Interviewer: What is the target?

Designer: A bacterial SH3 domain-containing protein, possibly just one domain of it. The site is a tryptophan-rich surface bordered by charged and polar loops.

Interviewer: The target sequence is: MTITTFKILKEYKAQYENPIVLELGEKVHLGEEEKQEKWKGWIWAETNANKGWIPIQILEISDDRKTGVVLEPYTAKELTVKEGDIIEKIKPLNGWTWSRNINTANEGWIPDEVIE

The starting nanobody is: EVQLVESGGGLVQAGDSLRLSCTASGRTSSTKNRAWFRQAPGKEREFVSVIYPLLGKTDYADSVRGRFSISADSAKNTVYLQMNSLKPEDTAVYYCAVLGVSGIPPSFSEKSYDHWGQGTQVTVSS

A model of the two together, with the target as the first chain:
Amino acid sequence: MTITTFKILKEYKAQYENPIVLELGEKVHLGEEEKQEKWKGWIWAETNANKGWIPIQILEISDDRKTGVVLEPYTAKELTVKEGDIIEKIKPLNGWTWSRNINTANEGWIPDEVIE
Amino acid sequence: EVQLVESGGGLVQAGDSLRLSCTASGRTSSTKNRAWFRQAPGKEREFVSVIYPLLGKTDYADSVRGRFSISADSAKNTVYLQMNSLKPEDTAVYYCAVLGVSGIPPSFSEKSYDHWGQGTQVTVSS
């Protein structure tokens, strides 16, 4: 198996210490979908412990669209990286890529602008 | 905690310029996204502009694109909104806000922001 790696071109620091974290089967309360076309597919979600925007694709949404059930684990966790770090791209989503730092094994979202 | 203080509002004529300032104090980083929103009388608060310091990017509502410019002075923990070619429809209270949830997605929804200033009034007469 070939693992393609990429270099971080400039520093990015995770902006939040308490990103939303969702587990398979978790029930969430839903708000509105993001209105701007470039952010289509994001919906506001709240749990007892947290809140944030999540991808609509990971939800089974109720008929009245007020609640949903999580279909796969998700987190908005961001990865702190420095210029020159080497990462593996795992999953791109709307200008961000879930990546793994190959030296530390840490994972998280990185804005695409700082990769390559 | 975090405090945001806006300044620079006032009464101007259509076609004039104004520069708003937003200075942050307390426990916030100059690398967090900072945004301007505005609220005209009887209307919902609406997005105006955002700066992404770590990405070196800015973005704007369509109604102000080309007329307004957002910038930052990280040494002063201050963000500016330069407003050119002002129109009566720009009349509003302008609010500064700091991003409060993850950076995904940024930034056009006020729900993404958890610290807000008290606002500064901008009035544009015809």
């Amino acid at each position: 198996m070939t693992i393609t790696t990429f270099k971080i071109l400039k520093e990015y620091k995770a902006q939040y210490e308490n990103p939303i974290v969702l587990e398979l089967g978790e029930k969430v309360h839903l708000g509105e979908e993001e209105k701007q076309e470039k952010w289509k597919g994001w919906i506001w979600a709240e749990t007892n412990a947290n809140k944030g925007w999540i991808p609509i694709q990971i939800l089974e949404i109720s008929d009245d669209r007020k609640t949903g059930v999580v279909l796969e684990p998700y987190t908005a966790k961001e990865l702190t990286v420095k210029e020159g770090d080497i990462i593996e791209k795992i999953k791109p989503l709307n200008g961000w890529t879930w990546s793994r730092n190959i030296n530390t094994a840490n994972e998280g979202w990185i804005p695409d602008e700082v990769i390559e | 905690e975090v405090q945001l203080v806006e300044s620079g509002g006032g009464l101007v004529q259509a076609g004039d310029s104004l520069r708003l300032s937003c200075t942050a104090s307390g426990r916030t980083s100059s690398t967090k996204n900072r945004a301007w929103f505005r609220q005209a009388p009887g209307k919902e608060r609406e997005f105006v502009s955002v700066i992404y310091p770590l990405l070196g990017k800015t973005d704007y509502a369509d109604s102000v694109r080309g007329r307004f410019s957002i910038s930052a002075d990280s040494a002063k923990n201050t963000v500016y909104l330069q407003m050119n070619s002002l129109k009566p429809e720009d009349t509003a209270v302008y609010y500064c806000a700091v991003l409060g949830v993850s950076g995904i997605p940024p930034s056009f929804s006020e729900k993404s922001y958890d610290h807000w200033g008290q606002g500064t009034q901008v009035t544009v007469s015809s």

How should I read the results?

Designer: The structures and binding effects, however plausible, are computed rather than measured. Numbering is sequential along each chain, with no antibody scheme. Every substitution is in the binder, and each mutant is built on and compared with the reference, the best design so far.

Interviewer: Does L99→Y make the binder stickier?

Designer: No, it is predicted to be less sticky. L99, in CDR3, rests against target Q15. Tyrosine leaves no reliable pose, perhaps because its ring is too bulky.

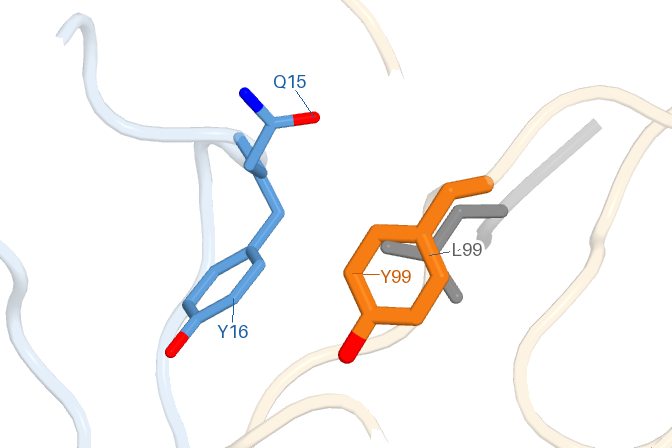
L99→Y near target Q15 and Y16, with the old side chain gray, the new one orange and target residues blue. In every panel, a dashed line is a polar contact in that particular model; the text goes by what most predictions agree on, which may be fewer bonds.

Interviewer: Does V101→P weaken the interaction?

Designer: Yes, in the prediction. V101 only grazes target Y16, W44, K51 and W53, yet proline makes the placement uncertain. It may constrain the CDR3 backbone unfavorably.

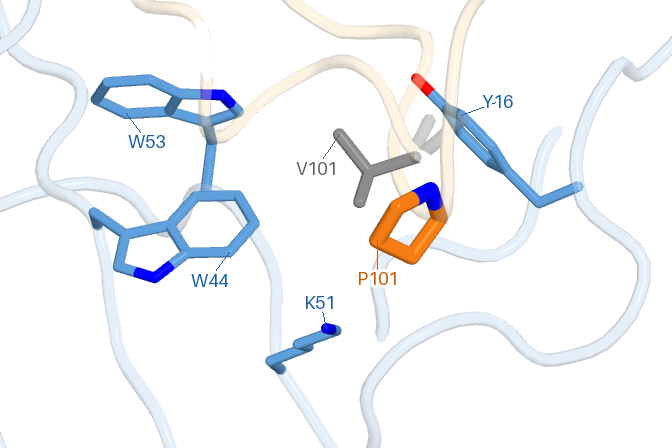
V101→P near target Y16, W44, K51 and W53.

Interviewer: Is binding lower or higher after L99→V + S102→P?

Designer: Predicted binding is lower. Originally L99 touches target Q15, while S102 brushes target Y16, A76 and E78. The mutant has no dependable pose, and this pair alone cannot assign blame.

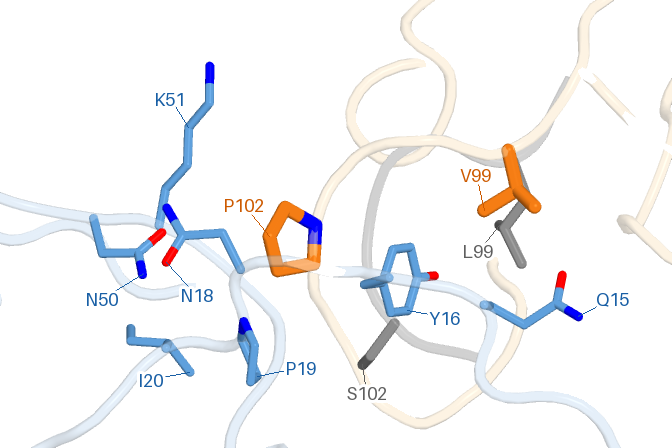
L99→V + S102→P near target Q15, Y16 and P19.

Interviewer: Tell me whether P105→S gains or loses affinity.

Designer: It gains a great deal of predicted affinity and becomes the reference. In CDR3, proline lies against target W39, W42 and W53, whereas serine hardly reaches W39 and W53. Binder D59 also loses its salt bridge to target K38. However, binder S102 now hydrogen-bonds to target E78 and the A76 backbone, so a freer loop may settle better.

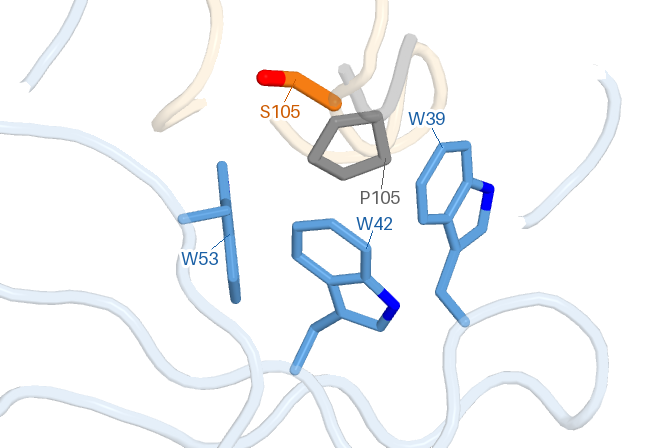
P105→S near target W39, W42 and W53.

Interviewer: Claim: L54→I and the reference bind about equally. True or false?

Designer: False; predicted binding is far worse. L54, in CDR2, contacts target Y12, K13 and Q15 and makes a backbone hydrogen bond to K10. Isoleucine gives no trustworthy pose, possibly because it branches so near the backbone.

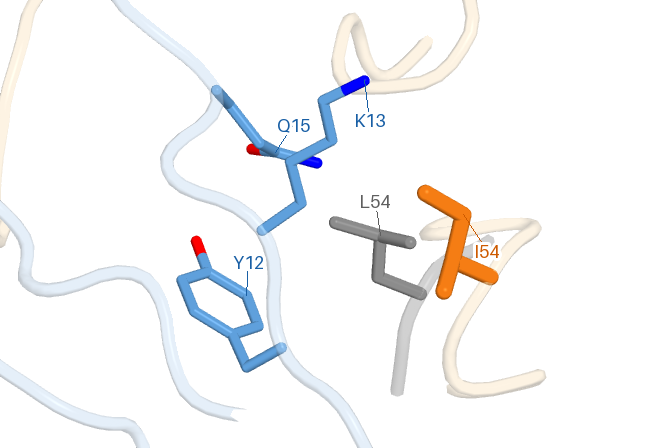
L54→I laid onto the earlier pose, near target Y12, K13 and Q15.

Interviewer: Would you expect N33→T to help engagement?

Designer: No, it should hinder it badly. N33, in CDR1, only skims target Q15, and threonine leaves the pose unresolved. So faint a contact doesn't explain the loss.

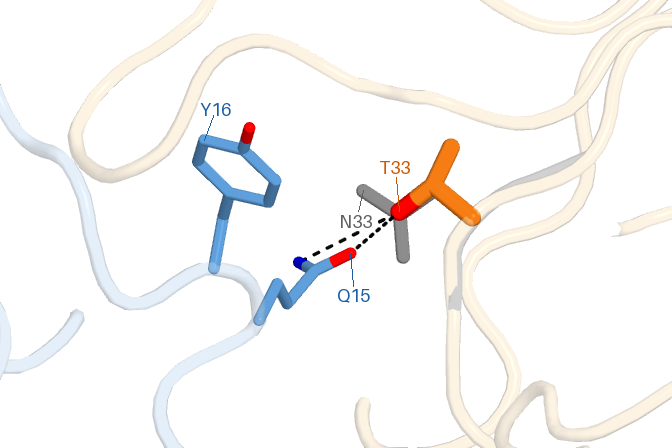
N33→T near target Q15 and Y16.

Interviewer: Does L55→F make the binder stickier?

Designer: No, the prediction is much less sticky. This CDR2 leucine nestles against target Y12 and P111. Phenylalanine finds no clear placement, suggesting little room for a rigid ring.

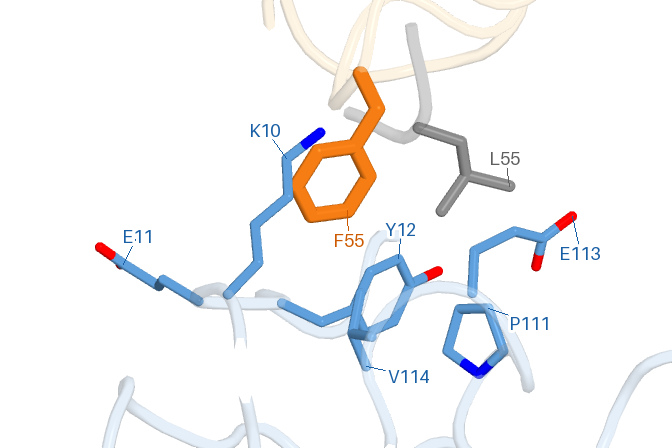
L55→F laid onto the earlier pose, near target Y12, P111 and E113.

Interviewer: Does L99→I weaken the interaction?

Designer: No, the modelled interaction tightens, and this becomes the reference. Leucine here touches target Y16, while isoleucine touches Q15. Given the tyrosine and valine mutants, a medium aliphatic side chain may fit best, though the contacts say little about why isoleucine wins.

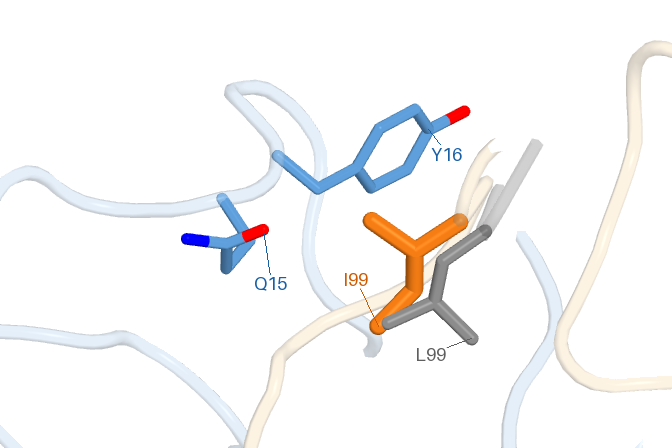
L99→I near target Q15 and Y16.

Interviewer: Is binding lower or higher after S102→P alone?

Designer: Neither; it is predicted to be essentially the same, so serine stays. Proline gives up the hydrogen bond to the target A76 backbone, keeps touching A76 and E78, and adds Y16 and P19. Binder G100 gains a backbone hydrogen bond to target Y16. These changes may cancel out.

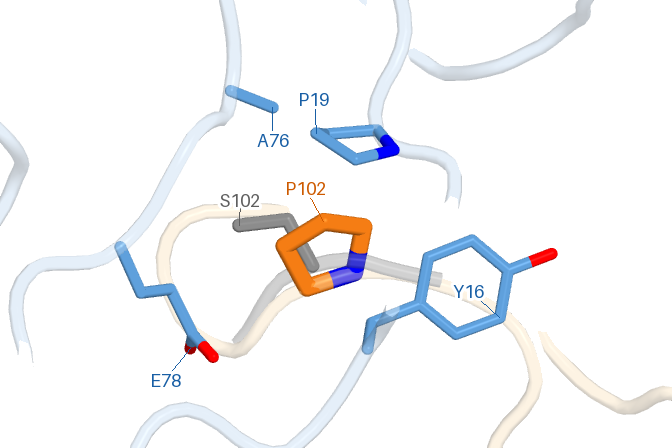
S102→P near target Y16, P19, A76 and E78.

Interviewer: Does L54→F gain or lose affinity?

Designer: It loses much of its predicted affinity. Leucine sits against target Y12 and K13, but phenylalanine lands by target P55, Q57, I58 and K91, with a backbone hydrogen bond to E72. That relocation suggests the ring fits the original spot poorly.

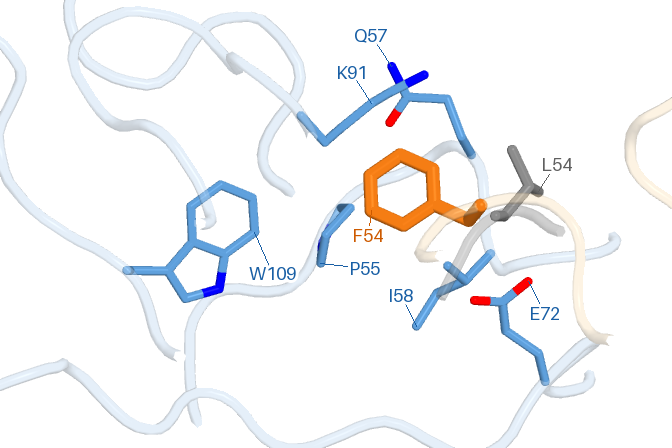
L54→F with the old binder laid onto the new pose, near target P55, Q57, I58, E72 and K91.

Interviewer: Claim: P106→V and the reference bind about equally. True or false?

Designer: False; it is predicted to bind far worse. P106, in CDR3, rests on target E34, W39 and W53, and valine yields no settled pose. Proline rings stack well on tryptophan, and valine probably cannot imitate that.

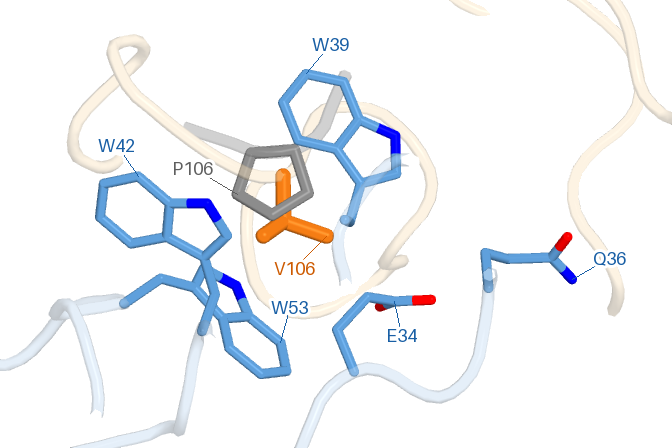
P106→V near target E34, W39 and W53.

Interviewer: Would you expect L55→W to help?

Designer: No, it should hinder engagement severely. Leucine contacts target Y12 and P111, and its backbone hydrogen-bonds to K10. Tryptophan, like phenylalanine, leaves the placement uncertain, again suggesting a size limit.

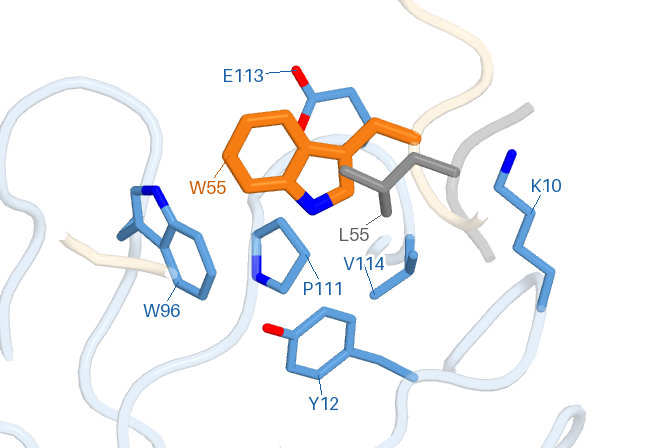
L55→W near target K10, Y12 and P111.

Interviewer: Does K57→D make the binder stickier?

Designer: No, far less sticky in the model. This CDR2 lysine forms a salt bridge with target E113, and aspartate puts a negative charge there instead, presumably repelling it. Binder L55 also loses contact with target Y12, and binder S102 its hydrogen bond to target A76.

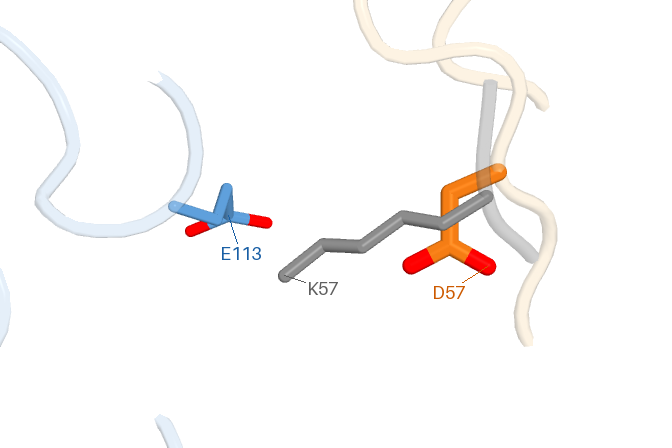
K57→D near target E113.

Interviewer: Does S102→P + F108→Y weaken the interaction?

Designer: Yes, it is predicted to weaken. Proline again trades the hydrogen bond to target A76 for wider packing. At CDR3 position 108, phenylalanine touches target Q36, and tyrosine adds K38 and W39. Since S102→P alone is neutral on this reference, tyrosine is the likelier cause, although its contacts don't show why.

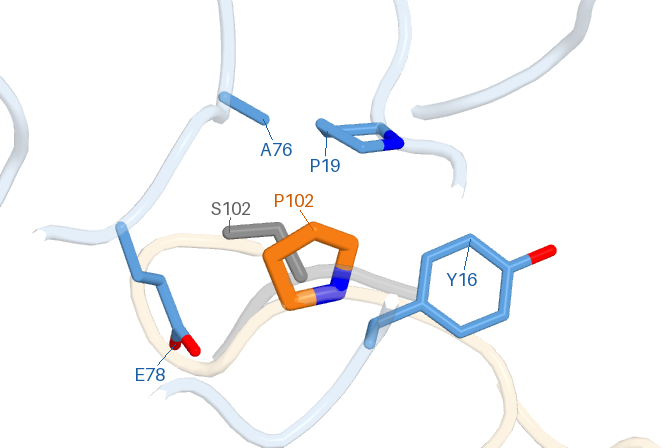
S102→P near target Y16, P19, A76 and E78.

Interviewer: Is binding lower or higher after P106→G?

Designer: Much lower, as computed. Glycine replaces packing against target E34, W39 and W53 with a backbone hydrogen bond to E34. Binder S105 picks up target W39 and W42, but binder S102 loses its hold on target A76 and E78. Together with valine, this suggests proline both covers the tryptophans and shapes the loop.

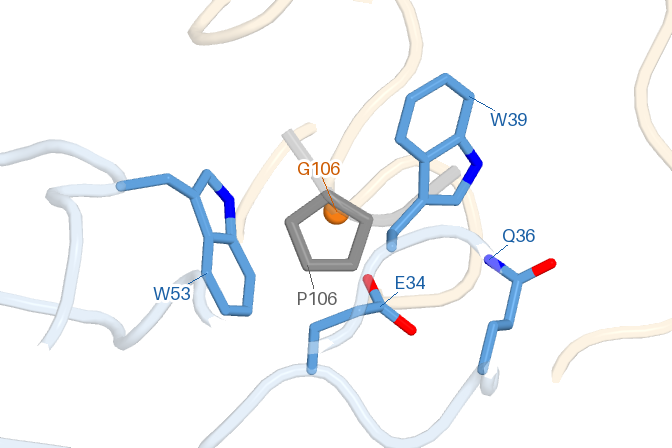
P106→G near target E34, W39 and W53.

Interviewer: Tell me whether N33→Q + L54→Q gains or loses affinity.

Designer: It gains predicted affinity and becomes the reference. Position 33 loses its backbone hydrogen bond to target Q15 and has no lasting contact, while binder K32 now touches Q15. Q54 retains leucine's packing against target Y12 and K13, adding hydrogen bonds to K13's backbone and, through its own backbone, to K10. Binder I104 also reaches target L93. Slender, polar glutamine may suit this loop, but neither substitution can be credited separately.

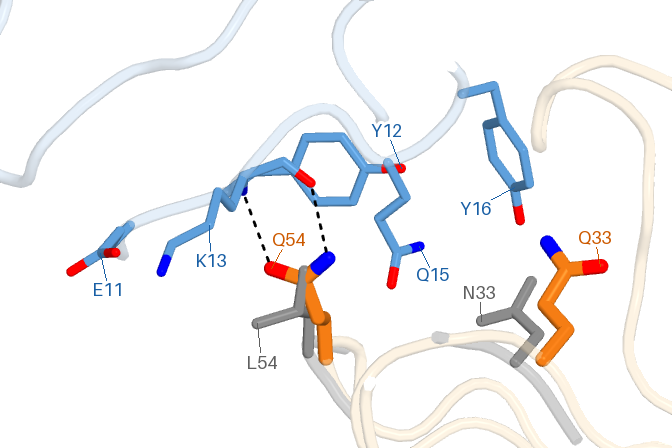
N33→Q + L54→Q near target Y12, K13 and Q15.

Interviewer: Claim: S105→R and the reference bind about equally. True or false?

Designer: False; predicted binding is far worse. Both residues touch target W53, but with arginine, binder S102 loses its hydrogen bond to target E78 and binder I104 slips off target L93. The long side chain may displace the loop.

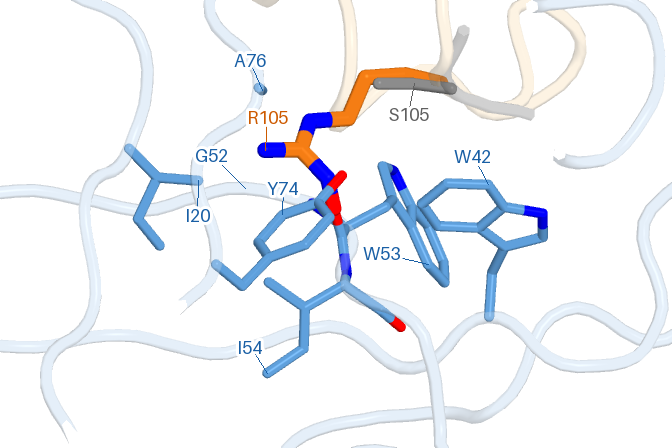
S105→R near target W42, W53 and Y74.

Interviewer: Which design is best overall?

Designer: The one carrying N33→Q + L54→Q + L99→I + P105→S. It is predicted to bind far better than the start, with a confidently modelled interface.

Its sequence is: EVQLVESGGGLVQAGDSLRLSCTASGRTSSTKQRAWFRQAPGKEREFVSVIYPQLGKTDYADSVRGRFSISADSAKNTVYLQMNSLKPEDTAVYYCAVIGVSGISPSFSEKSYDHWGQGTQVTVSS

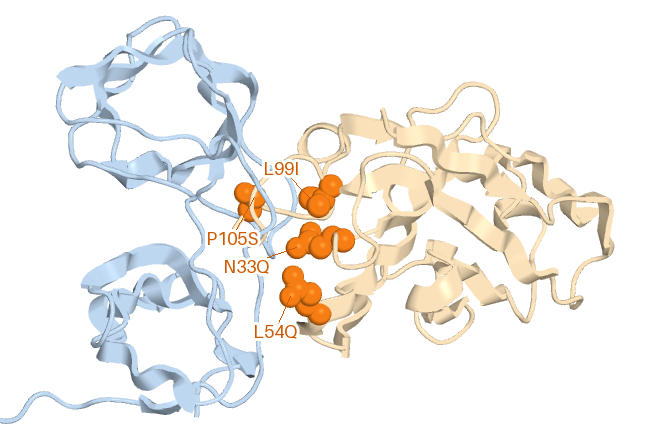
The final complex, with the target pale blue, the binder pale orange and side chains that differ from the start as orange spheres.

Interviewer: What does this target want from a binder?

Designer: The predictions favor a CDR3 fitted to the tryptophans. Binder I104, never substituted, lies against target W42, L93, W96 and W109, while P106 covers target W39, W42 and W53. Between them, small serine does best at 105. Binder S102 hydrogen-bonds to target A76 and E78, though proline alone is tolerated there. Isoleucine is favored at 99, valine at 101 and probably phenylalanine at 108.

In CDR2, they favor glutamine at 54, tested only alongside Q33, for the target loop around K13. Leucine at 55 suits target Y12 and P111, and a positive charge at 57 suits target E113.

They disfavor aromatic rings at binder positions 54, 55 and 99, early branching at 33 and 54, a negative charge at 57, proline at 101 or 105, arginine at 105, and replacing P106.